The target was an aldehyde-activating protein from Alphaproteobacteria, with this sequence: MTRTASCSCGQLSITVQGEPAQVLVCHCFECQKQSGGPFLSWSYWPKSAVVATAGKISRYRRIADSGRAVDNYFCPECGSTVYGDSPDIPDEVSICVGSFADPGFPPPRGAVWARDRHGWLSWPADLPEHQTQPD

The starting design was a helical minibinder of 76 residues: DDLLDRFSSGGGDFLREALREIRRLARKILKDGGDDEDAKEMLEILQRVVANADDSEESKELIFEMYIYIYMVYFH

Modelled complex:
């Protein structure tokens, strides 16, 4: 099964095969700024699952709270972030769940940085939440 | 390496021990600014767990939890 994530204008895309290794929601303020919403949902994939990419990309490198570099790739024409990676875990790629535009996409198995979660949001009771750092 | 030898069994006890160690390392990195060896050790533990774990639902859940800590350290 293939799945394609794309930016708002469609010119930047990444196509994967199979199922995500993991799906998470992140409430950290950086993910909120990146999405423009109260969280960002990421899916995680081995890079061997990527079967195609297309379009022009811009890269934004930031330093995570752990001190590790994280790269987010976004469309230079419409500004949408679609995927990212880290130089310190080079065999993995993260893809914004919203960029698949698929309400049937596998649901998240956890939420991280829940300390920054907006108080009006709630998740199903069985979704594990993690604060700004491991418990 | 002795700890990783214990992780060669497929039982839930070794997976719980691996998760505890990964959680400890993640906590160290995120609280104290951690070093590269701690982060690399997390990945080594995960890789050996994945290579040796069975495909039971319990094993999948424990490995899933380990990945949460990996992604907190490496992507967030």
């Amino acid at each position: 099964m293939t799945r394609t994530a794309s930016c708002s204008c469609g010119q930047l895309s990444i196509t994967v095969q199979g199922e995500p290794a993991q799906v998470l929601v992140c409430h950290c303020f950086e993910c909120q700024k990146q999405s423009g919403g109260p969280f960002l949902s990421w899916s995680y994939w081995p890079k061997s699952a990527v079967v195609a990419t297309a379009g022009k990309i811009s890269r934004y490198r930031r330093i995570a709270d752990s001190g590790r570099a994280v790269d987010n790739y976004f469309c230079p024409e419409c500004g949408s972030t679609v995927y990212g990676d880290s130089p310190d875990i080079p065999d993995e790629v993260s893809i914004c769940v919203g960029s698949f535009a698929d309400p049937g996409f596998p649901p998240p198995r956890g939420a991280v940085w829940a300390r920054d979660r907006h108080g009006w949001l709630s998740w199903p009771a069985d979704l594990p939440e993690h604060q700004t750092q491991p418990d | 390496d002795d700890l990783l030898d214990r992780f060669s069994s497929g039982g839930g006890d070794f997976l719980r021990e691996a998760l505890r160690e990964i959680r400890r390392l993640a906590r160290k990195i995120l609280k104290d600014g951690g070093d590269d060896e701690d982060a690399k050790e997390m990945l080594e533990i995960l890789q050996r767990v994945v290579a040796n774990a069975d495909d039971s639902e319990e094993s999948k859940e424990l490995i899933f939890e380990m990945y949460i800590y990996i992604y907190m350290v490496y992507f967030h």

All structures and effects on binding here are a prediction model's estimates, presumably sensible but never measured.

The binder sat on the target mainly through helix 4. Its I68, Y71, M72 and F75 covered a largely hydrophobic surface that included target L24, Y44, I89 and V112, while Y74 lay against target R68, D88 and I89. The backbone of binder V73, F75 and H76 hydrogen-bonded to target S66, R62 and D65, respectively. Binder I29 and L30 on helix 2 touched target S66, and salt bridges joined binder D36 to target R68 and binder E61 to target R109.

## Trial 1: G34A/I68K

When G34A/I68K was applied, binding was predicted to weaken, and the starting design remained the parent sequence. Binder G34, in a loop, had no steady target contact, whereas I68 had rested on target L24 and H130. The mutant could not be placed reliably on the target. Burying a lysine against leucine was a plausible cause, but losing the flexible glycine could also have mattered.

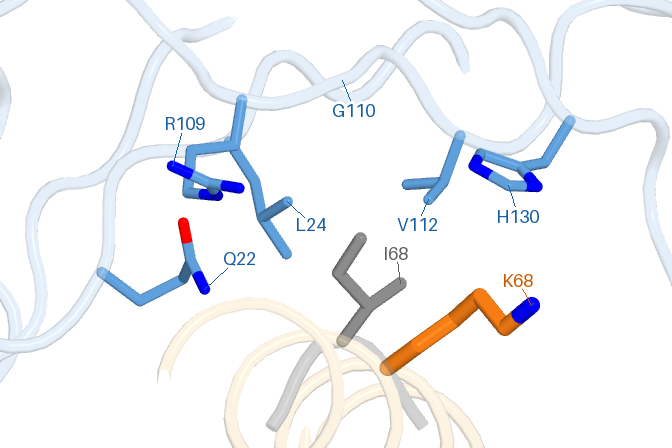
I68K, with the old side chain in gray, the new one in orange, and target residues including L24, V112 and H130 in blue. In every panel, a dashed line is a polar contact in that particular model; the text goes by what most predictions agree on, which may be fewer bonds.

## Trial 2: Y69I

Y69I did not move predicted binding and was not kept. On helix 4, Y69 had leaned on target P134, while isoleucine found no steady partner. Nearby contacts rearranged: binder F64 gained target L24 and G110 but lost its backbone hydrogen bond to target Q22. The contact between ring and proline appeared dispensable.

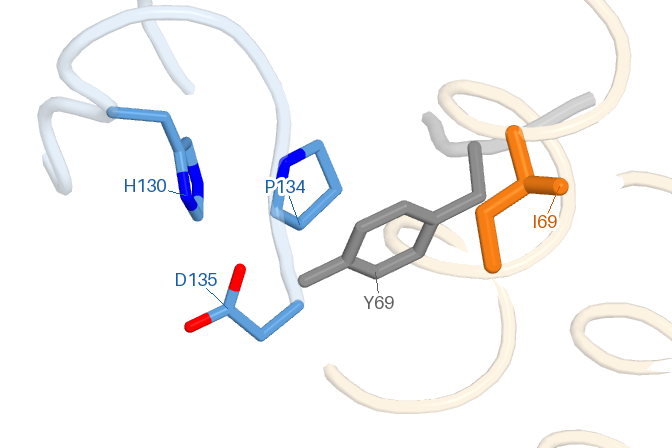
Y69I beside target H130, P134 and D135.

## Trial 3: I29V

Relative to the parent sequence, I29V left the modelled association about the same and was set aside. Valine, one carbon shorter, still reached target S66 from helix 2, suggesting that the extra bulk was unnecessary. Elsewhere, binder F75 lost contact with target I89.

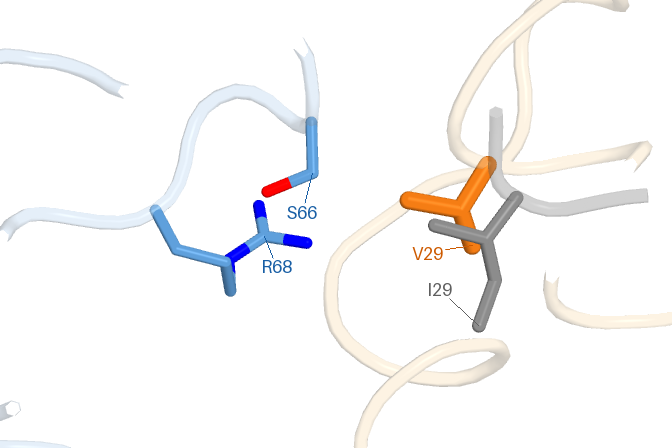
I29V beside target S66 and R68.

## Trial 4: Y71V

With Y71V applied, binding was expected to persist essentially unchanged, so the parent sequence stood. Valine kept the tyrosine's packing against target L24 and Y44 but gave up target Q22 and the hydrogen bond to target E92. Binder Y67 picked up target A21 and Q22, which may have compensated.

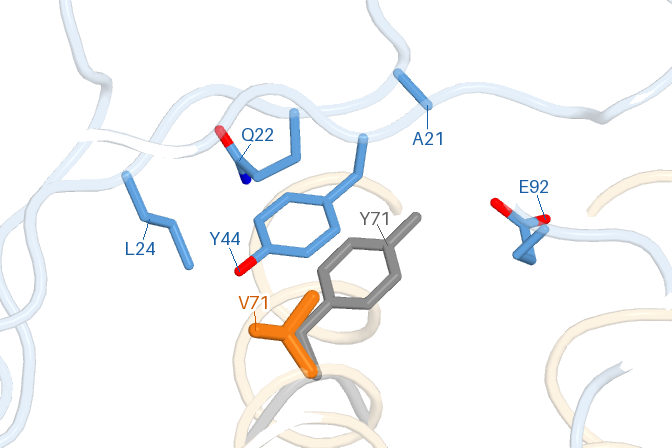
Y71V among target Q22, L24, Y44 and E92.

## Trial 5: R27E/F75Y

R27E/F75Y made no clear difference to predicted binding and was not carried forward. On helix 2, R27 had only grazed target D135, and glutamate made no steady contact. Binder Y75 stayed against target Y44, D85 and S86 and added a hydrogen bond to target E92, but lost target I89 and S94. The backbone bond from binder F64 to target Q22 also went, so gains and losses may have cancelled.

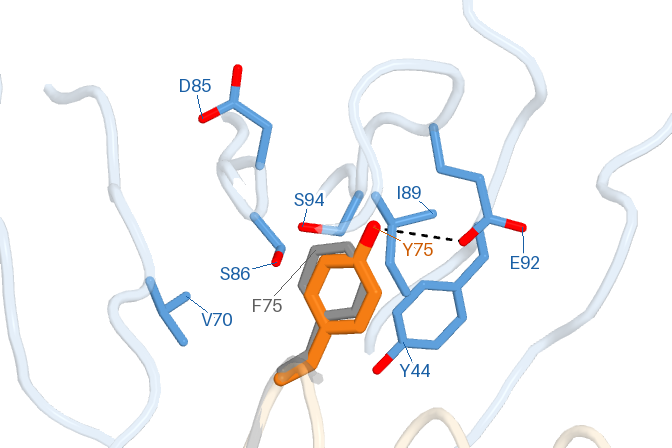
F75Y among target Y44, D85, S86, I89 and E92.

## Trial 6: F64L

Compared with the parent sequence, F64L did not appreciably alter the computed association and was dropped. Leucine reproduced both the backbone hydrogen bond to target Q22 and the packing against target R109. This helix 4 position did not seem to need an aromatic ring.

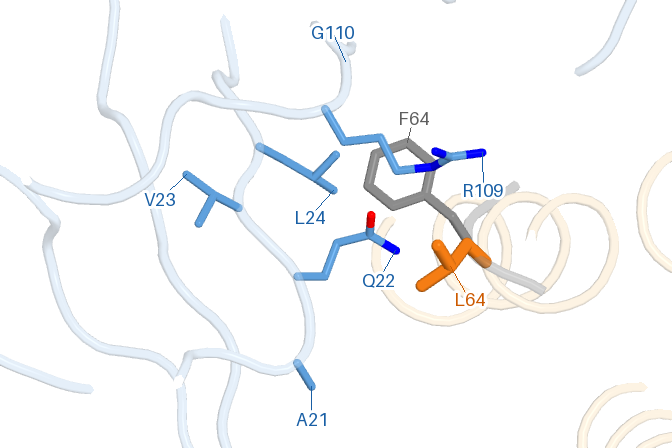
F64L near target Q22, L24 and R109.

## Trial 7: R27L/E65D

When R27L/E65D was introduced, predicted binding held level, and neither mutation was kept. Binder R27 had brushed target D135, and E65 on helix 4 had brushed target H130. Neither replacement held a steady contact, consistent with both positions lying at the rim of the interface.

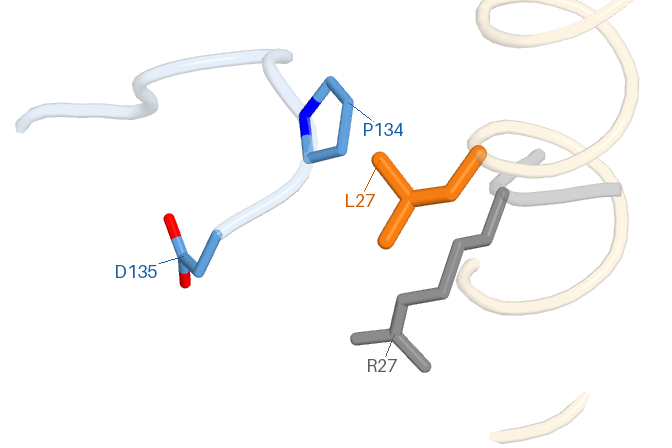
R27L near target P134 and D135.

## Trial 8: K31S

K31S had little effect on modelled binding, leaving the parent sequence in place. The helix 2 lysine had made only glancing contact with target Q133, so there was apparently little to lose when the short serine failed to reach it.

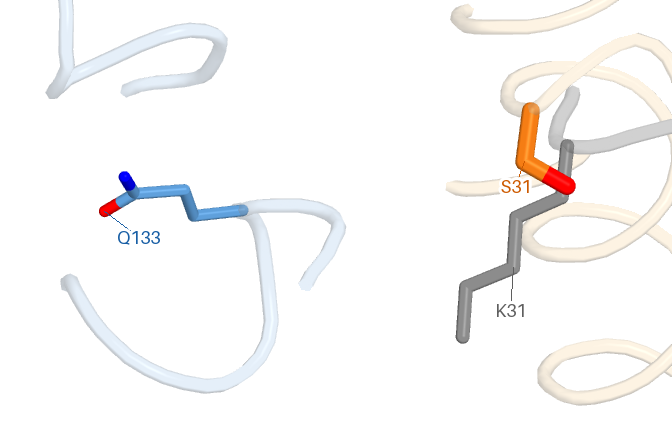
K31S near target Q133.

## Trial 9: F64L/E65S

Relative to the parent sequence, F64L/E65S left the predicted association much as it was and was not adopted. Binder L64 again preserved the contacts with target Q22 and R109, while S65 lost the faint touch on target H130. Since F64L alone had been neutral, the charge at binder position 65 probably contributed little.

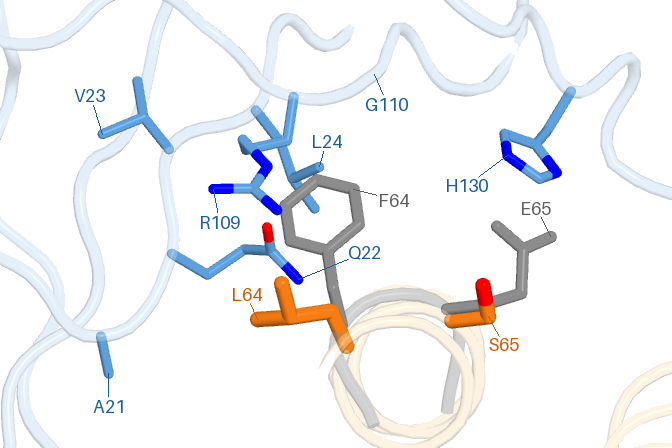
F64L/E65S near target Q22, R109 and H130.

## Trial 10: I29Q/F64Q

With I29Q/F64Q in place, binding was computed to stay about the same, and the pair was discarded. Binder Q29 only skimmed target S66 and R68, where isoleucine had packed against S66. Binder Q64 kept the backbone bond to target Q22 and exchanged packing on target R109 for a hydrogen bond. Arginine offers both a nonpolar stem and a polar tip, which may explain the tolerance.

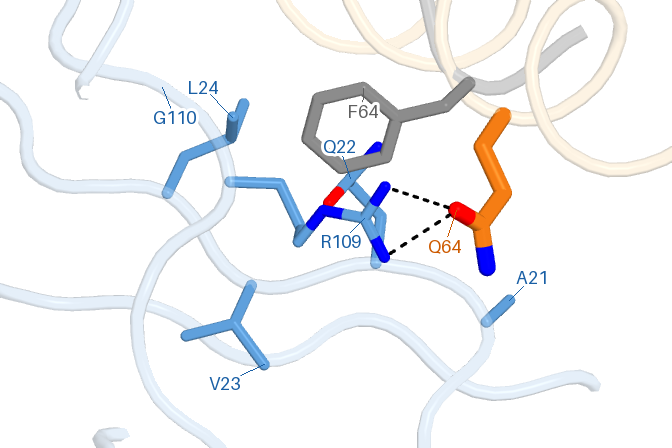
F64Q near target Q22, L24 and R109.

## Trial 11: Y67E/Y69I

Y67E/Y69I did not shift predicted binding and was not retained. On helix 4, Y67 had scarcely reached target E92, whereas glutamate hydrogen-bonded to target Q22. Binder I69 again lacked the contact with target P134. The new bond may have been offset by the loss of binder E61's salt bridge to target R109 and binder F64's backbone bond to target Q22.

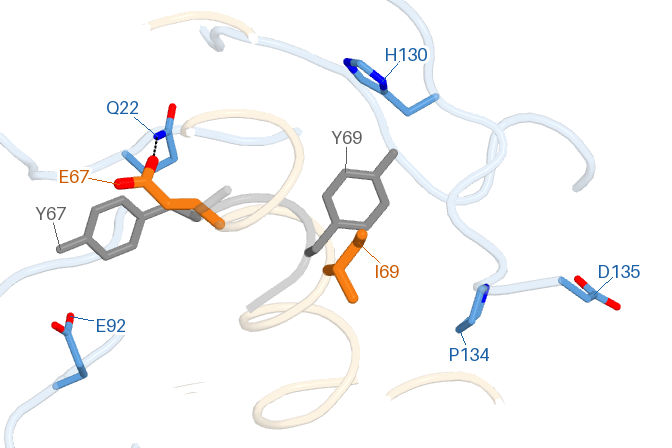
Y67E/Y69I with target Q22, E92, H130 and P134.

## Trial 12: K31Q

Against the parent sequence, K31Q produced no real change in the modelled association and was left behind. Where lysine had grazed target Q133, glutamine lay along target T132, Q133 and P134 and hydrogen-bonded to the T132 backbone. Binder F75 meanwhile lost target I89. Contacts with the target's possibly mobile C-terminal tail may have been worth little.

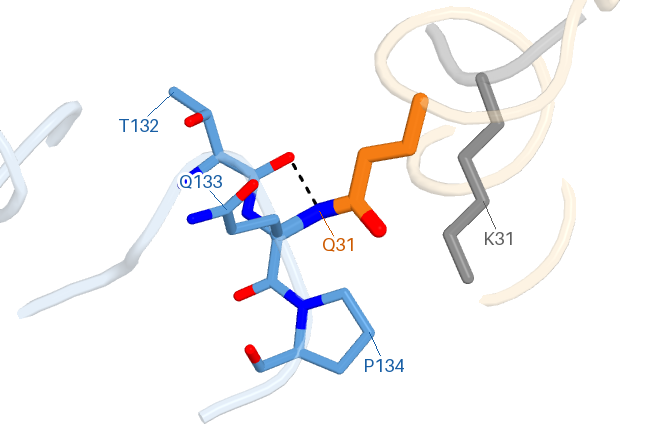
K31Q beside target T132, Q133 and P134.

## Trial 13: Y71H

When Y71H was applied, binding was predicted to strengthen greatly, and the mutant became the parent sequence. Tyrosine had packed against target Q22, L24 and Y44 and hydrogen-bonded to target E92; histidine instead hydrogen-bonded to target Y44. Earlier in helix 4, E57 formed a salt bridge with target R109, and binder K60 came against the same arginine. Binder I29 lost target S66, I68 lost target L24, and F64 lost its backbone bond to target Q22.

Valine here had been neutral, so smaller size alone did not explain the gain. A compact ring able to hydrogen-bond may have let the helix seat more favorably.

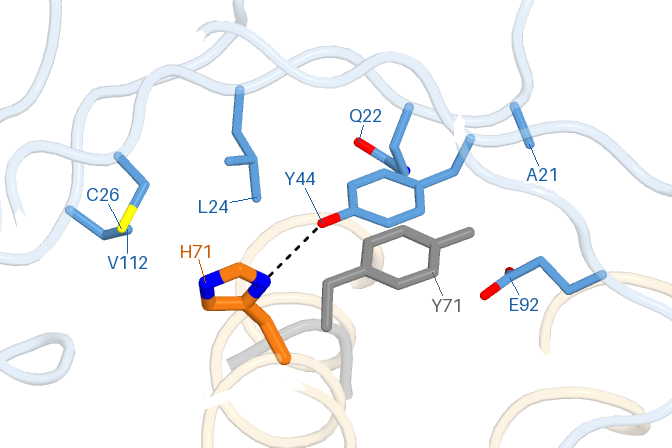
Y71H among target Q22, L24, Y44 and E92.

## Trial 14: Y74D

Y74D impaired predicted binding and was rejected. The tyrosine had lain across target R68, D88 and I89. Aspartate formed a salt bridge with target R68, a hydrogen bond to target S66 and a backbone bond to target R62, and touched target V70. However, the pose shifted, breaking the salt bridges from binder D36 to target R68 and from binder E57 to target R109. The new polar contacts apparently could not replace the ring's broad packing.

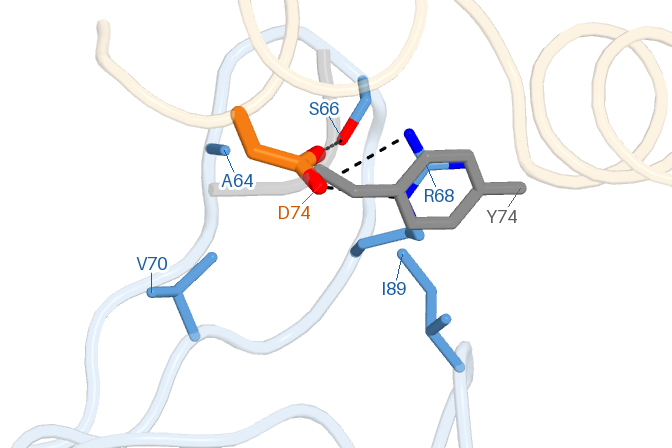
Y74D, with the old binder laid onto the new pose, near target S66, R68, V70 and I89.

## Trial 15: F75Y

Relative to the parent sequence, F75Y strengthened the predicted association and was carried forward with Y71H. Tyrosine retained the packing against target Y44, V70, S86 and I89 and the backbone bond to target R62, and added a hydrogen bond to target E92. That bond had also formed in trial 5 without benefit, but this time no packing was sacrificed. The difference could have reflected the presence of binder H71 or the absence of R27E.

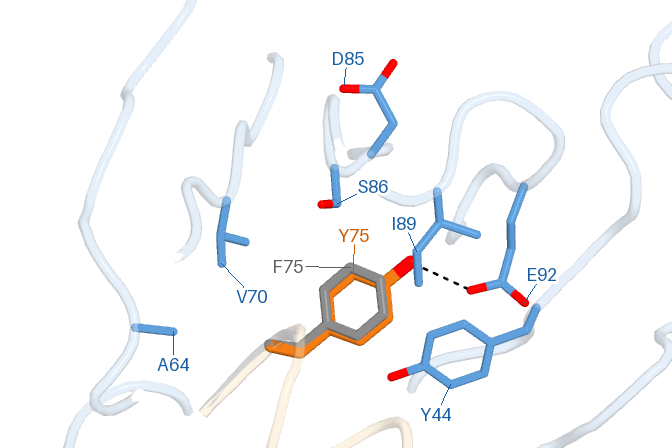
F75Y among target Y44, V70, S86, I89 and E92.

## Trial 16: Y67F/Y74F

With Y67F/Y74F applied, binding was expected to strengthen, and both mutations joined the parent sequence. By this stage, binder Y67 packed against target Q22, Y44 and E92 and hydrogen-bonded to E92. Phenylalanine gave up target E92 and gained target L24. Binder F74 kept the tyrosine's contacts with target R68, D88 and I89. Removing the hydroxyls may have made the rings cheaper to bury, though neither mutation was tested alone.

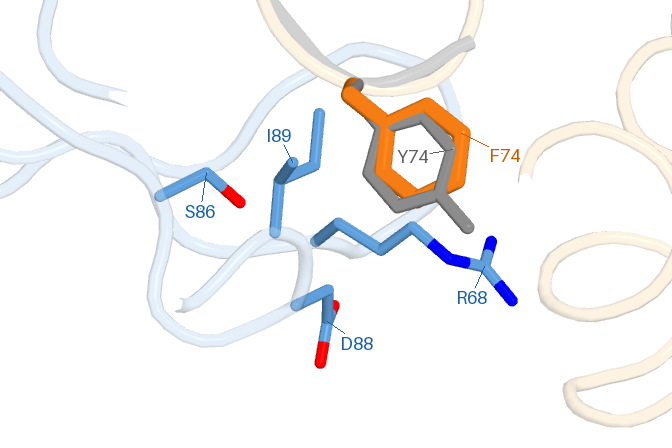
Y74F beside target R68, S86, D88 and I89.

## Trial 17: K60L

K60L did not move computed binding and was not kept. Leucine on helix 4 preserved the packing against target R109 while removing a positive charge close to it. The expected relief of repulsion brought no gain, perhaps because binder E57 already tempered it.

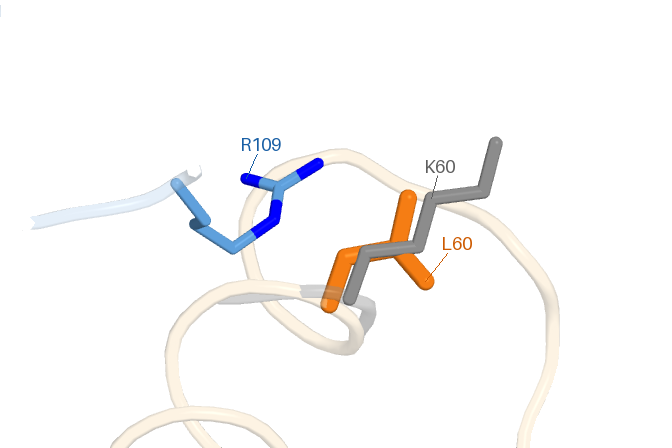
K60L beside target R109.

## Trial 18: E61D

Compared with the parent sequence, E61D left the predicted association about level and was not adopted. On helix 4, E61 now only brushed target R109, whereas aspartate formed a salt bridge with it. That arginine already had binder E57 as a partner, so another acid may have added little.

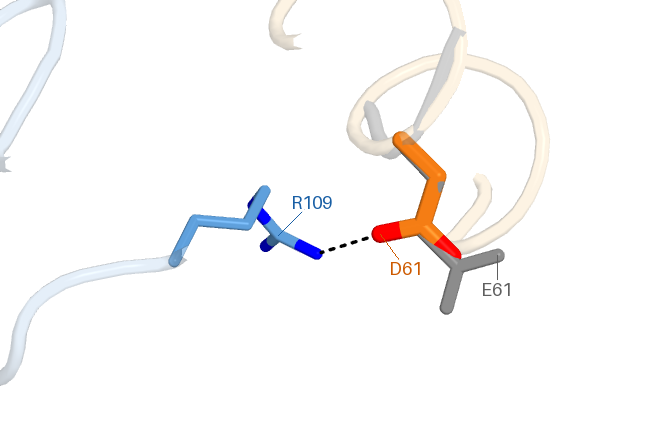
E61D beside target R109.

## The final design

The best design came from trial 16 and carried Y67F/Y71H/Y74F/F75Y, all on helix 4. It was predicted to bind far better than the start, with a confidently modelled interface.

Its sequence was: DDLLDRFSSGGGDFLREALREIRRLARKILKDGGDDEDAKEMLEILQRVVANADDSEESKELIFEMFIYIHMVFYH

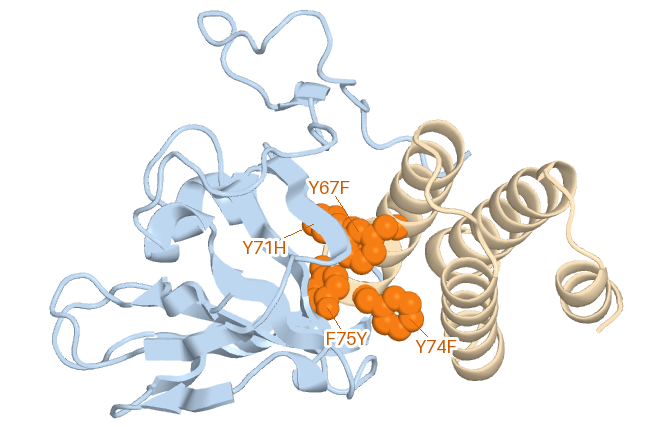
The final complex, with the target in pale blue, the binder in pale orange, and the side chains of Y67F/Y71H/Y74F/F75Y as orange spheres.

## What the target wanted

The predictions favored an interface carried by the end of helix 4. Histidine at binder position 71 gave the largest gain, although in the final model it rested on target L24 without its bond to target Y44, so the mechanism remained uncertain. Alongside it, tyrosine was favored at binder position 75, packing against target Y44 and I89 and hydrogen-bonding to target E92. Phenylalanines at binder positions 67 and 74 were favored as a pair, the first facing target Q22, L24 and Y44 and the second target R68, D88 and I89. Binder I68 supplied nonpolar packing, and the backbone of binder V73, F75 or Y75, and H76 bonded to target S66, R62 and D65 in both the starting and final designs.

The predictions argued against replacing the ring at binder position 74 with aspartate and, less certainly, against lysine at 68 or alanine at 34, which were only tried together. The substitutions tried at binder positions 27, 29, 31, 60, 61, 64, 65 and 69 were tolerated but brought no predicted gain, even when they added a hydrogen bond or salt bridge.